Fitting a minibinder to an acidic helical surface on a SiaC family protein

How can a small protein grip a surface where oily side chains lie right beside charged ones? Nonpolar groups benefit from being covered, whereas charged groups pay a price for losing water unless they find a partner. The target here, a SiaC family regulatory phosphoprotein domain-containing protein from Bacteroidota, poses this problem at a mostly helical site where isoleucine, methionine and tyrosine mingle with aspartate and glutamate.

The target sequence, which may be one domain of the protein: MDNLLIEGTINTPKIDFNATTNLLKIWGRSIPEHPINFYKPIENWLDTYITTSPEEITLEIYLDYLNTHSTECMYILLKKLANYQSTLSKNVKVVWLYDEDDEDMESMGEDISDIVKLPIELKTL

The starting minibinder, 66 residues long: SEAQRREDARLLRASQAELQSLQDLIARTRRAGGESELAQELLELLQRAIVRTKQRIAEYRARLAQ

The two are predicted to dock like this:
């Protein structure tokens, strides 16, 4: 299947999902004007990618800001991966990257790790 | 400083807008999702975001009141 590359803007993150290496990257800032439209092709790509049954997935996330609707969309993406790991016993690793002094994003990563039930590694950038 | 007070005021307004957005999304999630596991997990994440946002609002209000 084809890779997904969406260039970042000042309001939307860069998306670099590589189906060959199984390395999925989201980084930048997420305050899209139309969050459902921005995230829908990403969700669709992930749904198709999961049907190829990759044995290992690494998702790296770096966001210096995440608005409310983006939080909902991010939860949906992460929940898809959590369900994939739990139902098919696949190895899914999420790395949540944040700036050293960004307490809000650190706390967000901790909350997601507690709630989504997915192994999430919290790392400073 | 005056620059810090301006920044705190800007951040307060942004945080208040974010709080309203979180409350709206919570209300919609409760209405649409019912008691499903996905809705309950999302609601918990949003409630934690509300707590953080309220803490930031309180902090900026305290700085601006001095």
């Amino acid at each position: 299947m084809d890779n997904l590359l969406i260039e970042g803007t000042i309001n939307t993150p860069k998306i670099d999902f590589n189906a060959t290496t199984n390395l999925l990257k989201i980084w930048g800032r997420s305050i899209p004007e139309h969050p459902i439209n921005f995230y829908k092709p990403i969700e669709n790509w992930l749904d198709t990618y999961i049907t190829t049954s990759p044995e290992e997935i690494t998702l790296e996330i770096y966001l210096d800001y995440l608005n409310t609707h983006s939080t909902e969309c991010m939860y949906i993406l992460l929940k898809k991966l959590a369900n994939y790991q739990s139902t098919l016993s696949k190895n899914v690793k999420v790395v949540w990257l944040y700036d050293e002094d960004d307490e809000d994003m650190e706390s967000m990563g901790e909350d997601i790790s507690d709630i989504v039930k997915l192994p999430i590694e919290l790392k400073t950038l | 400083s005056e620059a810090q007070r301006r920044e705190d005021a800007r951040l307060l307004r942004a945080s208040q807008a974010e709080l309203q957005s979180l409350q709206d999304l919570i209300a919609r999630t409760r209405r649409a999702g019912g008691e499903s596991e996905l809705a309950q997990e999302l609601l918990e994440l949003l409630q934690r975001a509300i707590v953080r946002t309220k803490q930031r609002i309180a902090e900026y209000r305290a700085r601006l009141a001095q």

Every structure and binding outcome here comes from computation, not from experiment.

The binder meets the target with two helices. At the start, helix 1 lies against the target's Thr68 and Glu72, while helix 2 runs from the target's Lys79 and Tyr75 past Ile115 and Asp111 to Asp104. Each step makes one or two substitutions in the incumbent, the best binder so far, and they carry forward only if the variant outperforms it in silico.

Step 1. What happens when Leu42→Val and Arg48→Ser are made together in helix 2?

Result: Predicted affinity decreases sharply, and the incumbent stays. Leu42 rests against the target's Glu72 and Tyr75, while Arg48 lies along the target's Asp111 and Ile115 and forms salt bridges with Asp111 and Asp114. With both side chains shortened, the binder cannot be placed reliably on the target. Either substitution could be responsible.

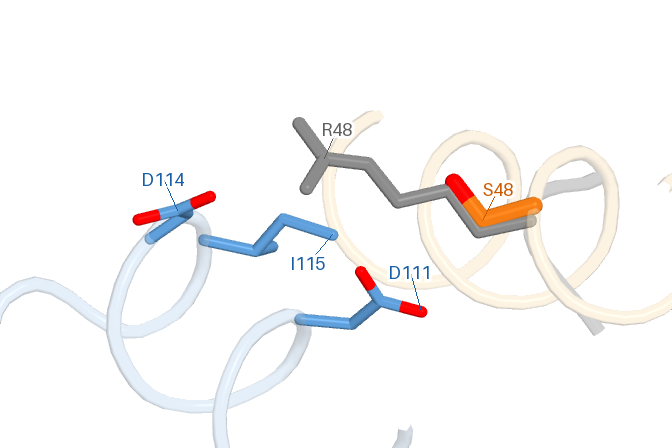
Arg48→Ser laid onto the incumbent's pose near target Asp111, Asp114 and Ile115, with the old side chain gray, the new one orange and target residues blue. In every panel, a dashed line is a polar contact in that particular model; the text goes by what most predictions agree on, which may be fewer bonds.

Step 2. How does the binder respond to Leu45→Ala, in the middle of helix 2?

Result: The variant underperforms in silico by a wide margin and is set aside. Leu45 nestles among the target's Thr71, Tyr75, Asp111, Ile112 and Ile115, and the alanine variant has no dependable binding pose. A lone methyl group probably cannot reach far enough to cover this largely nonpolar patch.

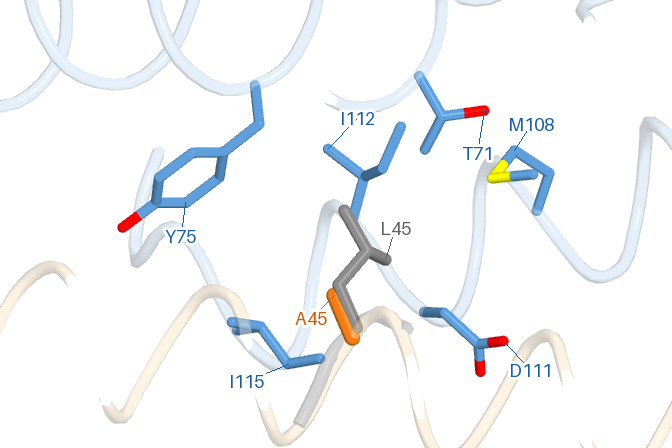
Leu45→Ala laid onto the incumbent's pose among target Thr71, Tyr75, Met108, Asp111, Ile112 and Ile115.

Step 3. What does Leu12→Asp do in helix 1?

Result: Predicted affinity is essentially unchanged, so Leu12 remains. Neither side chain keeps up any contact with the target, which likely explains why such a different chemistry matters so little.

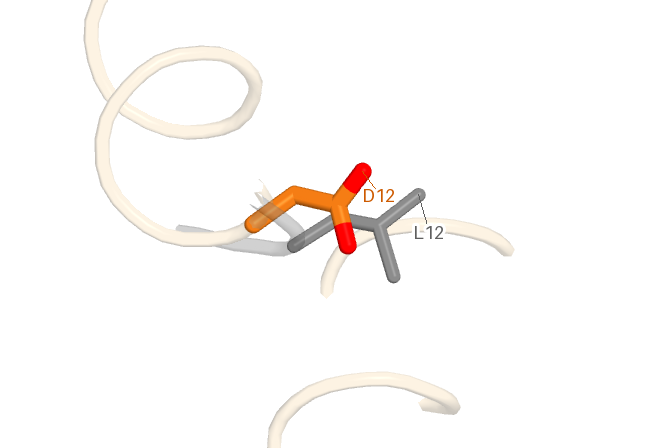
Leu12→Asp, with no target residue near enough to draw.

Step 4. What follows from Arg48→Lys, one positive side chain for another?

Result: Predicted affinity decreases, and arginine is retained. Where Arg48 pairs with the target's Asp111 and Asp114, the lysine variant gives no trustworthy pose to inspect. Charge alone seems insufficient: arginine's broad guanidinium group may span neighboring carboxylates better than lysine's single amino group.

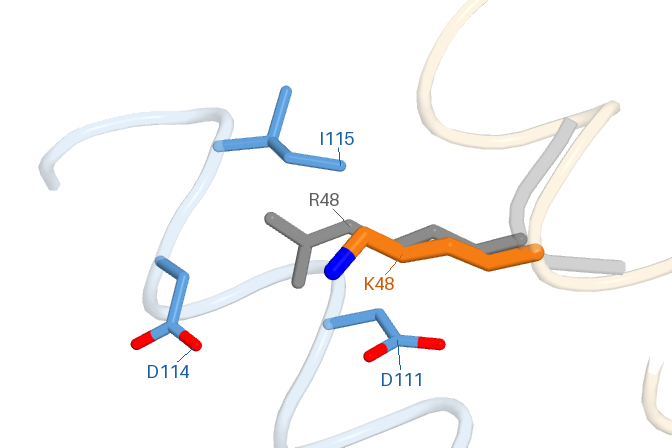
Arg48→Lys beside target Asp111, Asp114 and Ile115.

Step 5. How do Leu25→Tyr in helix 1 and Glu41→Ile in helix 2 fare together?

Result: The pair heavily underperforms in silico and is dropped. Leu25 touches the target's Thr68 and Glu72. Glu41 lies against the target's Tyr75 and Ile115, hydrogen-bonds to that tyrosine and forms a salt bridge with Lys79. Isoleucine can make neither polar interaction, but the variant's placement is uncertain and this step cannot separate the two substitutions.

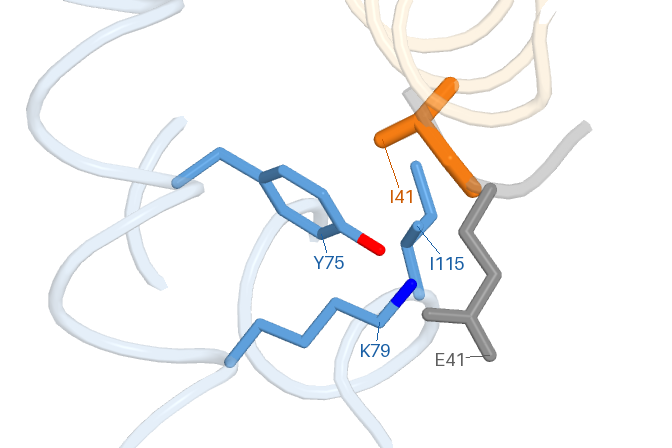
Glu41→Ile beside target Tyr75, Lys79 and Ile115.

Step 6. What comes of Glu18→Arg with Leu22→Gln, both in helix 1?

Result: Predicted affinity increases greatly, and the variant becomes the incumbent. Glu18 sits against the target's Thr68, hydrogen-bonding to its side chain and backbone. Arg18 instead reaches the adjoining target loop and hydrogen-bonds to Tyr65 and the backbone of Leu66. Gln22 touches Thr68 as leucine does, and the binder's Leu45 adds contact with the target's Met108. Arginine's reach and hydrogen-bond donors may suit the loop, and glutamine may suit a polar neighbor, but the credit belongs to the pair.

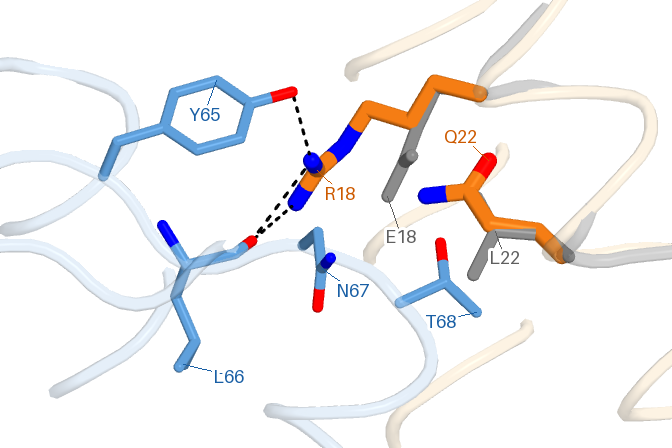
Glu18→Arg and Leu22→Gln beside target Tyr65, Leu66, Asn67 and Thr68.

Step 7. With Arg18 and Gln22 in place, what is the effect of Leu45→Arg?

Result: A steep decrease in predicted affinity leaves the incumbent standing. Leu45 now contacts the target's Met108, Asp111, Ile112 and Ile115, whereas the arginine variant finds no convincing pose. Although Asp111 offers an opposite charge, burying a guanidinium group among the nonpolar neighbors probably costs too much.

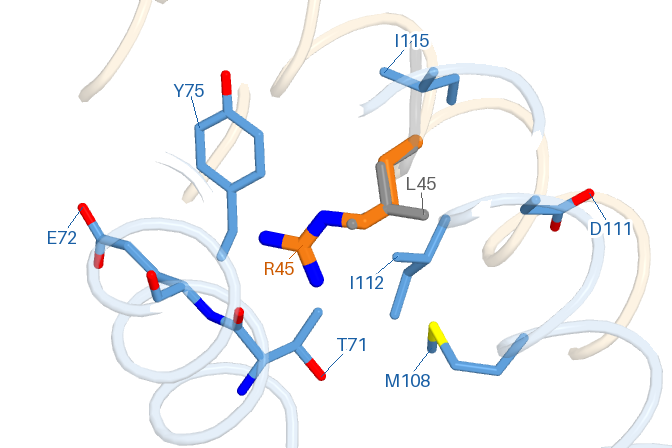
Leu45→Arg laid onto the incumbent's pose among target Thr71, Glu72, Tyr75, Met108, Asp111, Ile112 and Ile115.

Step 8. What if Leu25→Asp is combined with Arg48→Lys?

Result: This variant underperforms in silico and is not kept. Asp25 still touches the target's Thr68 and Glu72, but brings a negative charge close to that glutamate. Lys48 lies against the target's Asp111 and Ile115 without arginine's salt bridges, consistent with step 4. Elsewhere, the binder's Leu38 picks up target Ile76, while Ser21 loses target Thr68 and Leu45 loses target Met108. Repulsion and lost charge pairing may both contribute.

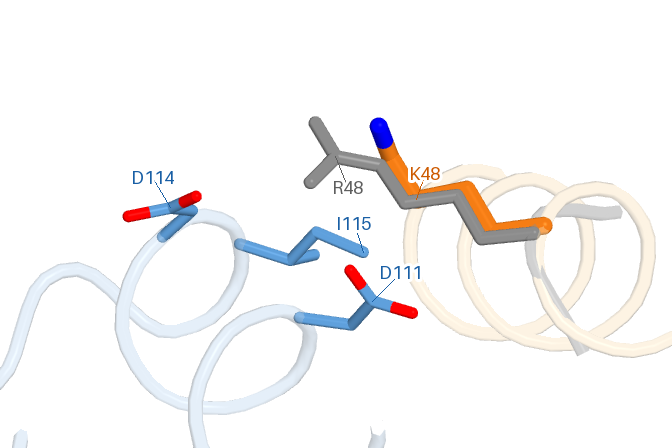
Arg48→Lys near target Asp111, Asp114 and Ile115.

Step 9. How does helix 1 take Arg18→Gln together with Leu25→His?

Result: Predicted affinity decreases greatly, so neither substitution carries forward. Gln18 only grazes the target's Tyr65 and Thr68, and the hydrogen bonds to the loop vanish. His25 meets the target's Thr68, His69 and Glu72, hydrogen-bonding to the glutamate. The binder's Ser21 leaves Thr68, and its Leu45 trades target Met108 for Thr71. Losing the loop is a plausible cause, though histidine may share the blame.

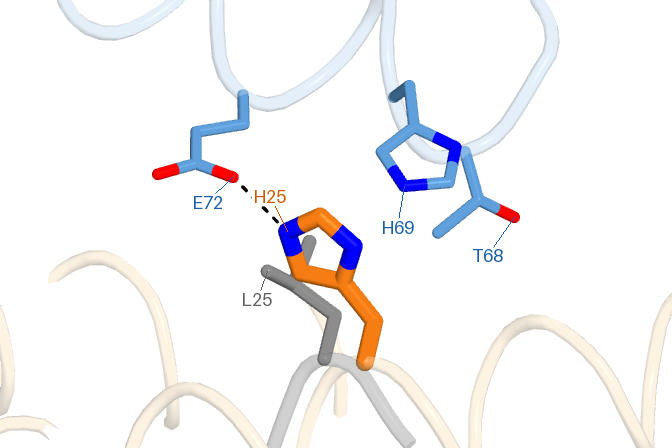
Leu25→His beside target Thr68, His69 and Glu72.

Step 10. What does Glu41→Met do on its own?

Result: Methionine underperforms glutamate in silico, and Glu41 stays. Met41 keeps contact with the target's Tyr75 and Ile115 and adds Thr71 and Glu72, but gives up the Tyr75 hydrogen bond and the Lys79 salt bridge. The binder's Glu37 takes over bonding to that tyrosine. In helix 1, Arg18 leaves the loop for a salt bridge with target Asp104, and Ser21 loses target Thr68. Broader packing apparently does not repay the disturbed polar interactions.

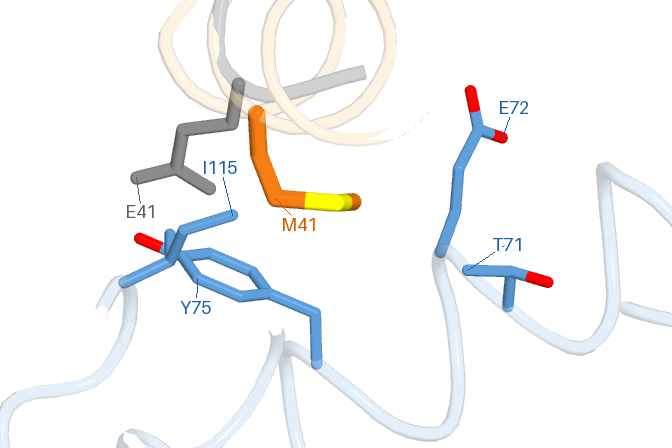
Glu41→Met near target Thr71, Glu72, Tyr75 and Ile115, with the old binder laid onto the new pose.

Step 11. And how does Leu25→Tyr behave alone?

Result: Predicted affinity holds about level, and the incumbent keeps Leu25. Tyrosine covers the same target residues, Thr68 and Glu72. The binder's Ser21 now hydrogen-bonds to Thr68 instead of simply resting on it, and its Leu46 also meets that threonine. This tolerance points toward Glu41→Ile as the trouble in step 5, although the incumbent has changed since then.

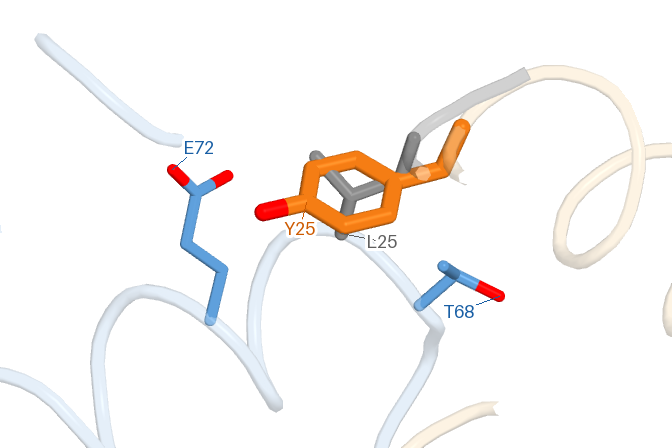
Leu25→Tyr beside target Thr68 and Glu72.

Step 12. What happens with Arg48→Asn and Arg52→Ser, a turn apart on helix 2?

Result: The variant underperforms severely in silico and is discarded. In the incumbent, Arg52 lies against the target's Ser107 and joins Arg48 in pairing with the target's Asp111. With short, neutral replacements, no reliable complex emerges. The target's aspartates are presumably left without partners, though each substitution's share is unknown.

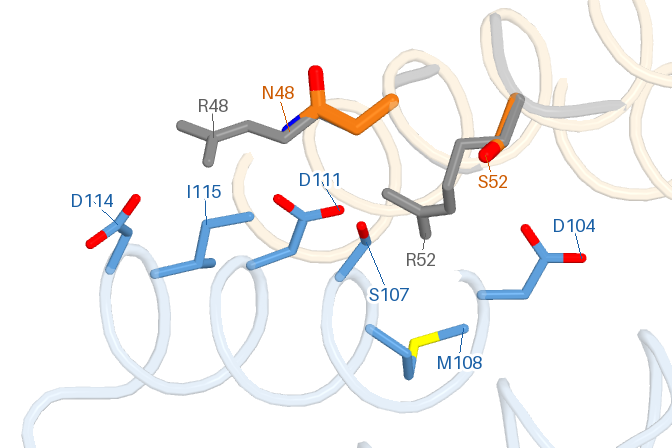
Arg48→Asn and Arg52→Ser laid onto the incumbent's pose near target Asp104, Ser107, Met108, Asp111, Asp114 and Ile115.

Step 13. Where does Leu45→Val with Arg52→Asn lead?

Result: Predicted affinity decreases by a large margin, and the incumbent holds. The variant's pose is too uncertain for contacts to be read. Valine is shorter than leucine and less comfortable in a helix, so it may underfill the patch around the target's Ile112, while asparagine cannot replace the salt bridge to the target's Asp111. Neither effect is isolated here.

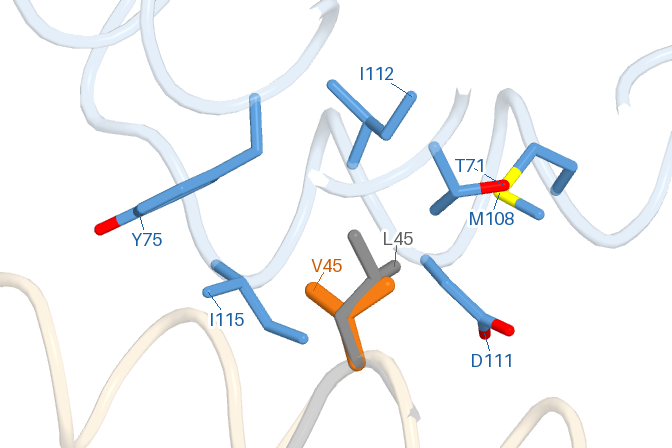
Leu45→Val laid onto the incumbent's pose among target Thr71, Tyr75, Met108, Asp111, Ile112 and Ile115.

Step 14. What about Leu38→Val, near the beginning of helix 2?

Result: The variant roughly matches the incumbent in silico and is not adopted. Leucine and valine both lean on the target's Tyr75, suggesting that the smaller nonpolar side chain is enough at this edge of the interface.

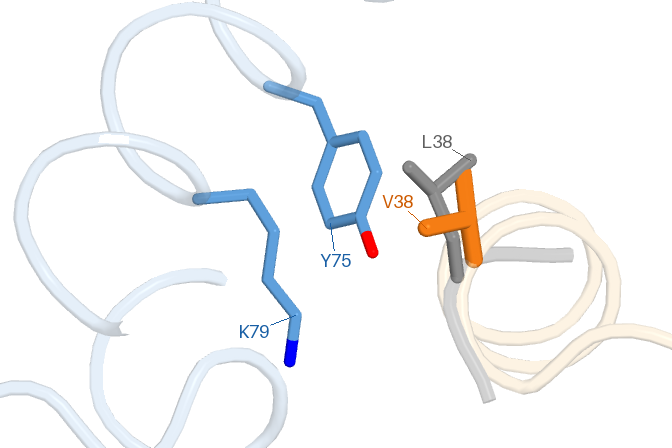
Leu38→Val near target Tyr75 and Lys79.

Step 15. How does the design respond to Leu46→Tyr in helix 2?

Result: Predicted affinity hardly moves, so Leu46 stays. Leucine only brushes the target's Thr68, whereas tyrosine hydrogen-bonds to the target's Glu72. Meanwhile the binder's Leu25 shifts from target Glu72 to His69, Leu45 shifts from target Met108 to Thr71, and Ser21 loses target Thr68. These rearrangements, or the cost of displacing water, may cancel the value of the new bond.

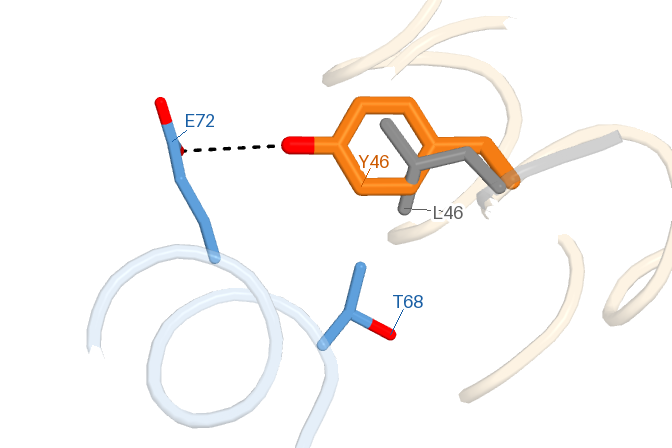
Leu46→Tyr beside target Thr68 and Glu72.

Step 16. What is the effect of Arg56→Met, farther along helix 2?

Result: Predicted affinity decreases, and Arg56 is kept. Arginine forms a salt bridge with the target's Asp104, while methionine makes no lasting contact. The binder's Arg52 picks up a salt bridge to that aspartate, apparently without making up the loss.

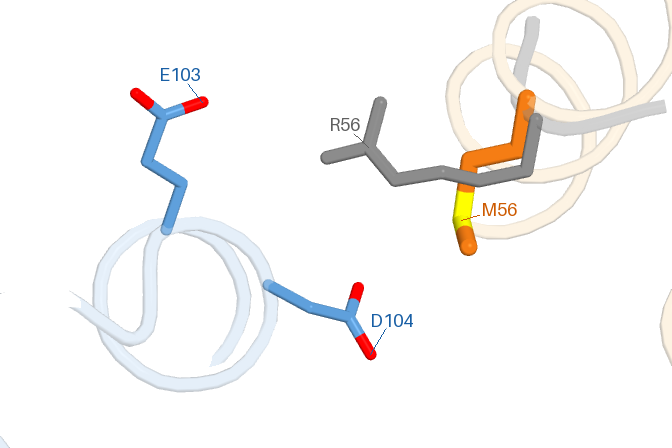
Arg56→Met near target Glu103 and Asp104.

Step 17. What does an aromatic ring do in Leu45→Tyr?

Result: Tyrosine greatly underperforms leucine in silico and is set aside. Tyr45 still contacts the target's Met108, Asp111 and Ile112, and exchanges Ile115 for Thr71. That modest shift does not by itself explain so large a drop. Taken with the alanine, arginine and valine variants, it suggests a patch that is selective for size and shape as well as nonpolar character.

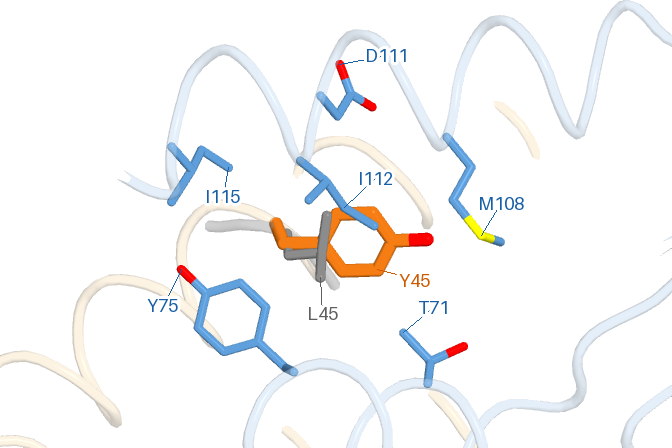
Leu45→Tyr among target Thr71, Tyr75, Met108, Asp111, Ile112 and Ile115.

Step 18. What follows from reversing a charge in helix 1 with Arg28→Glu?

Result: The variant outperforms the incumbent in silico and replaces it. Arg28 forms a salt bridge with the target's Glu72, while Glu28 has no persistent target contact, so the contacts do not explain the gain. An exposed salt bridge can be worth little, and glutamate might help the binder's own arginine-rich helix, but that is conjecture.

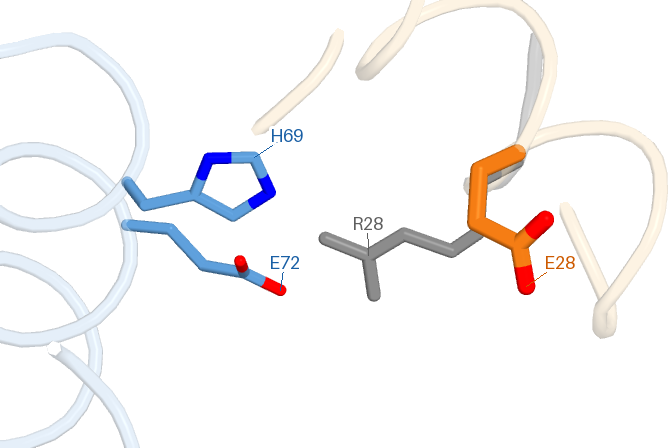
Arg28→Glu near target His69 and Glu72.

The best design overall carries Glu18→Arg, Leu22→Gln and Arg28→Glu. Its predicted affinity is far above that of the start, and its interface is modelled with confidence.

Its sequence: SEAQRREDARLLRASQARLQSQQDLIAETRRAGGESELAQELLELLQRAIVRTKQRIAEYRARLAQ

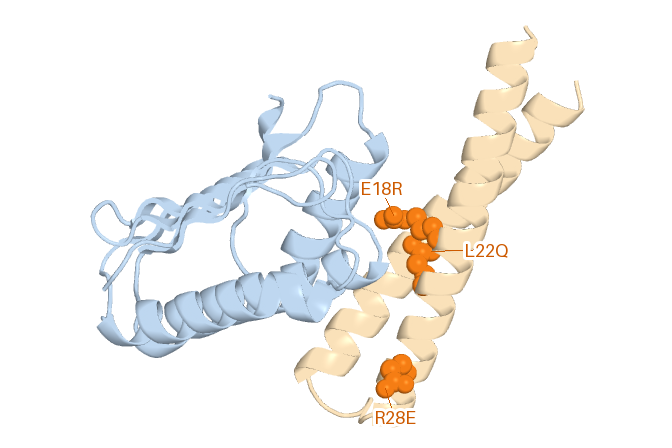
The whole final complex, with the target pale blue, the binder pale orange and the side chains that differ from the start as orange spheres.

So what does this target want from a binder? At the center, the predictions favor leucine at binder position 45, seated among the target's Thr71, Tyr75, Met108, Asp111, Ile112 and Ile115. Around it they favor matched charges along helix 2. Glu41 serves the target's Tyr75 and Lys79, Arg48 its Asp111 and Asp114, and Arg56 its Glu103 and Asp104. The binder's Arg52 also pairs with Asp111 and looks worth keeping, though it is only ever changed alongside another residue.

On helix 1, the predictions favor Arg18 and Gln22 as a pair, with the arginine hydrogen-bonding to the target loop at Tyr65 and Leu66, and they prefer glutamate to arginine at position 28. There is some freedom elsewhere in the binder, since Asp12, Tyr25, Val38 and Tyr46 each leave predicted affinity about the same.

The predictions argue against a smaller, aromatic or charged residue at binder position 45, a nonpolar one at 41, and neutral replacements for the interface arginines, with even lysine falling short at 48. Aspartate or histidine at 25 and valine at 42 also call for caution, although each appears only together with another substitution.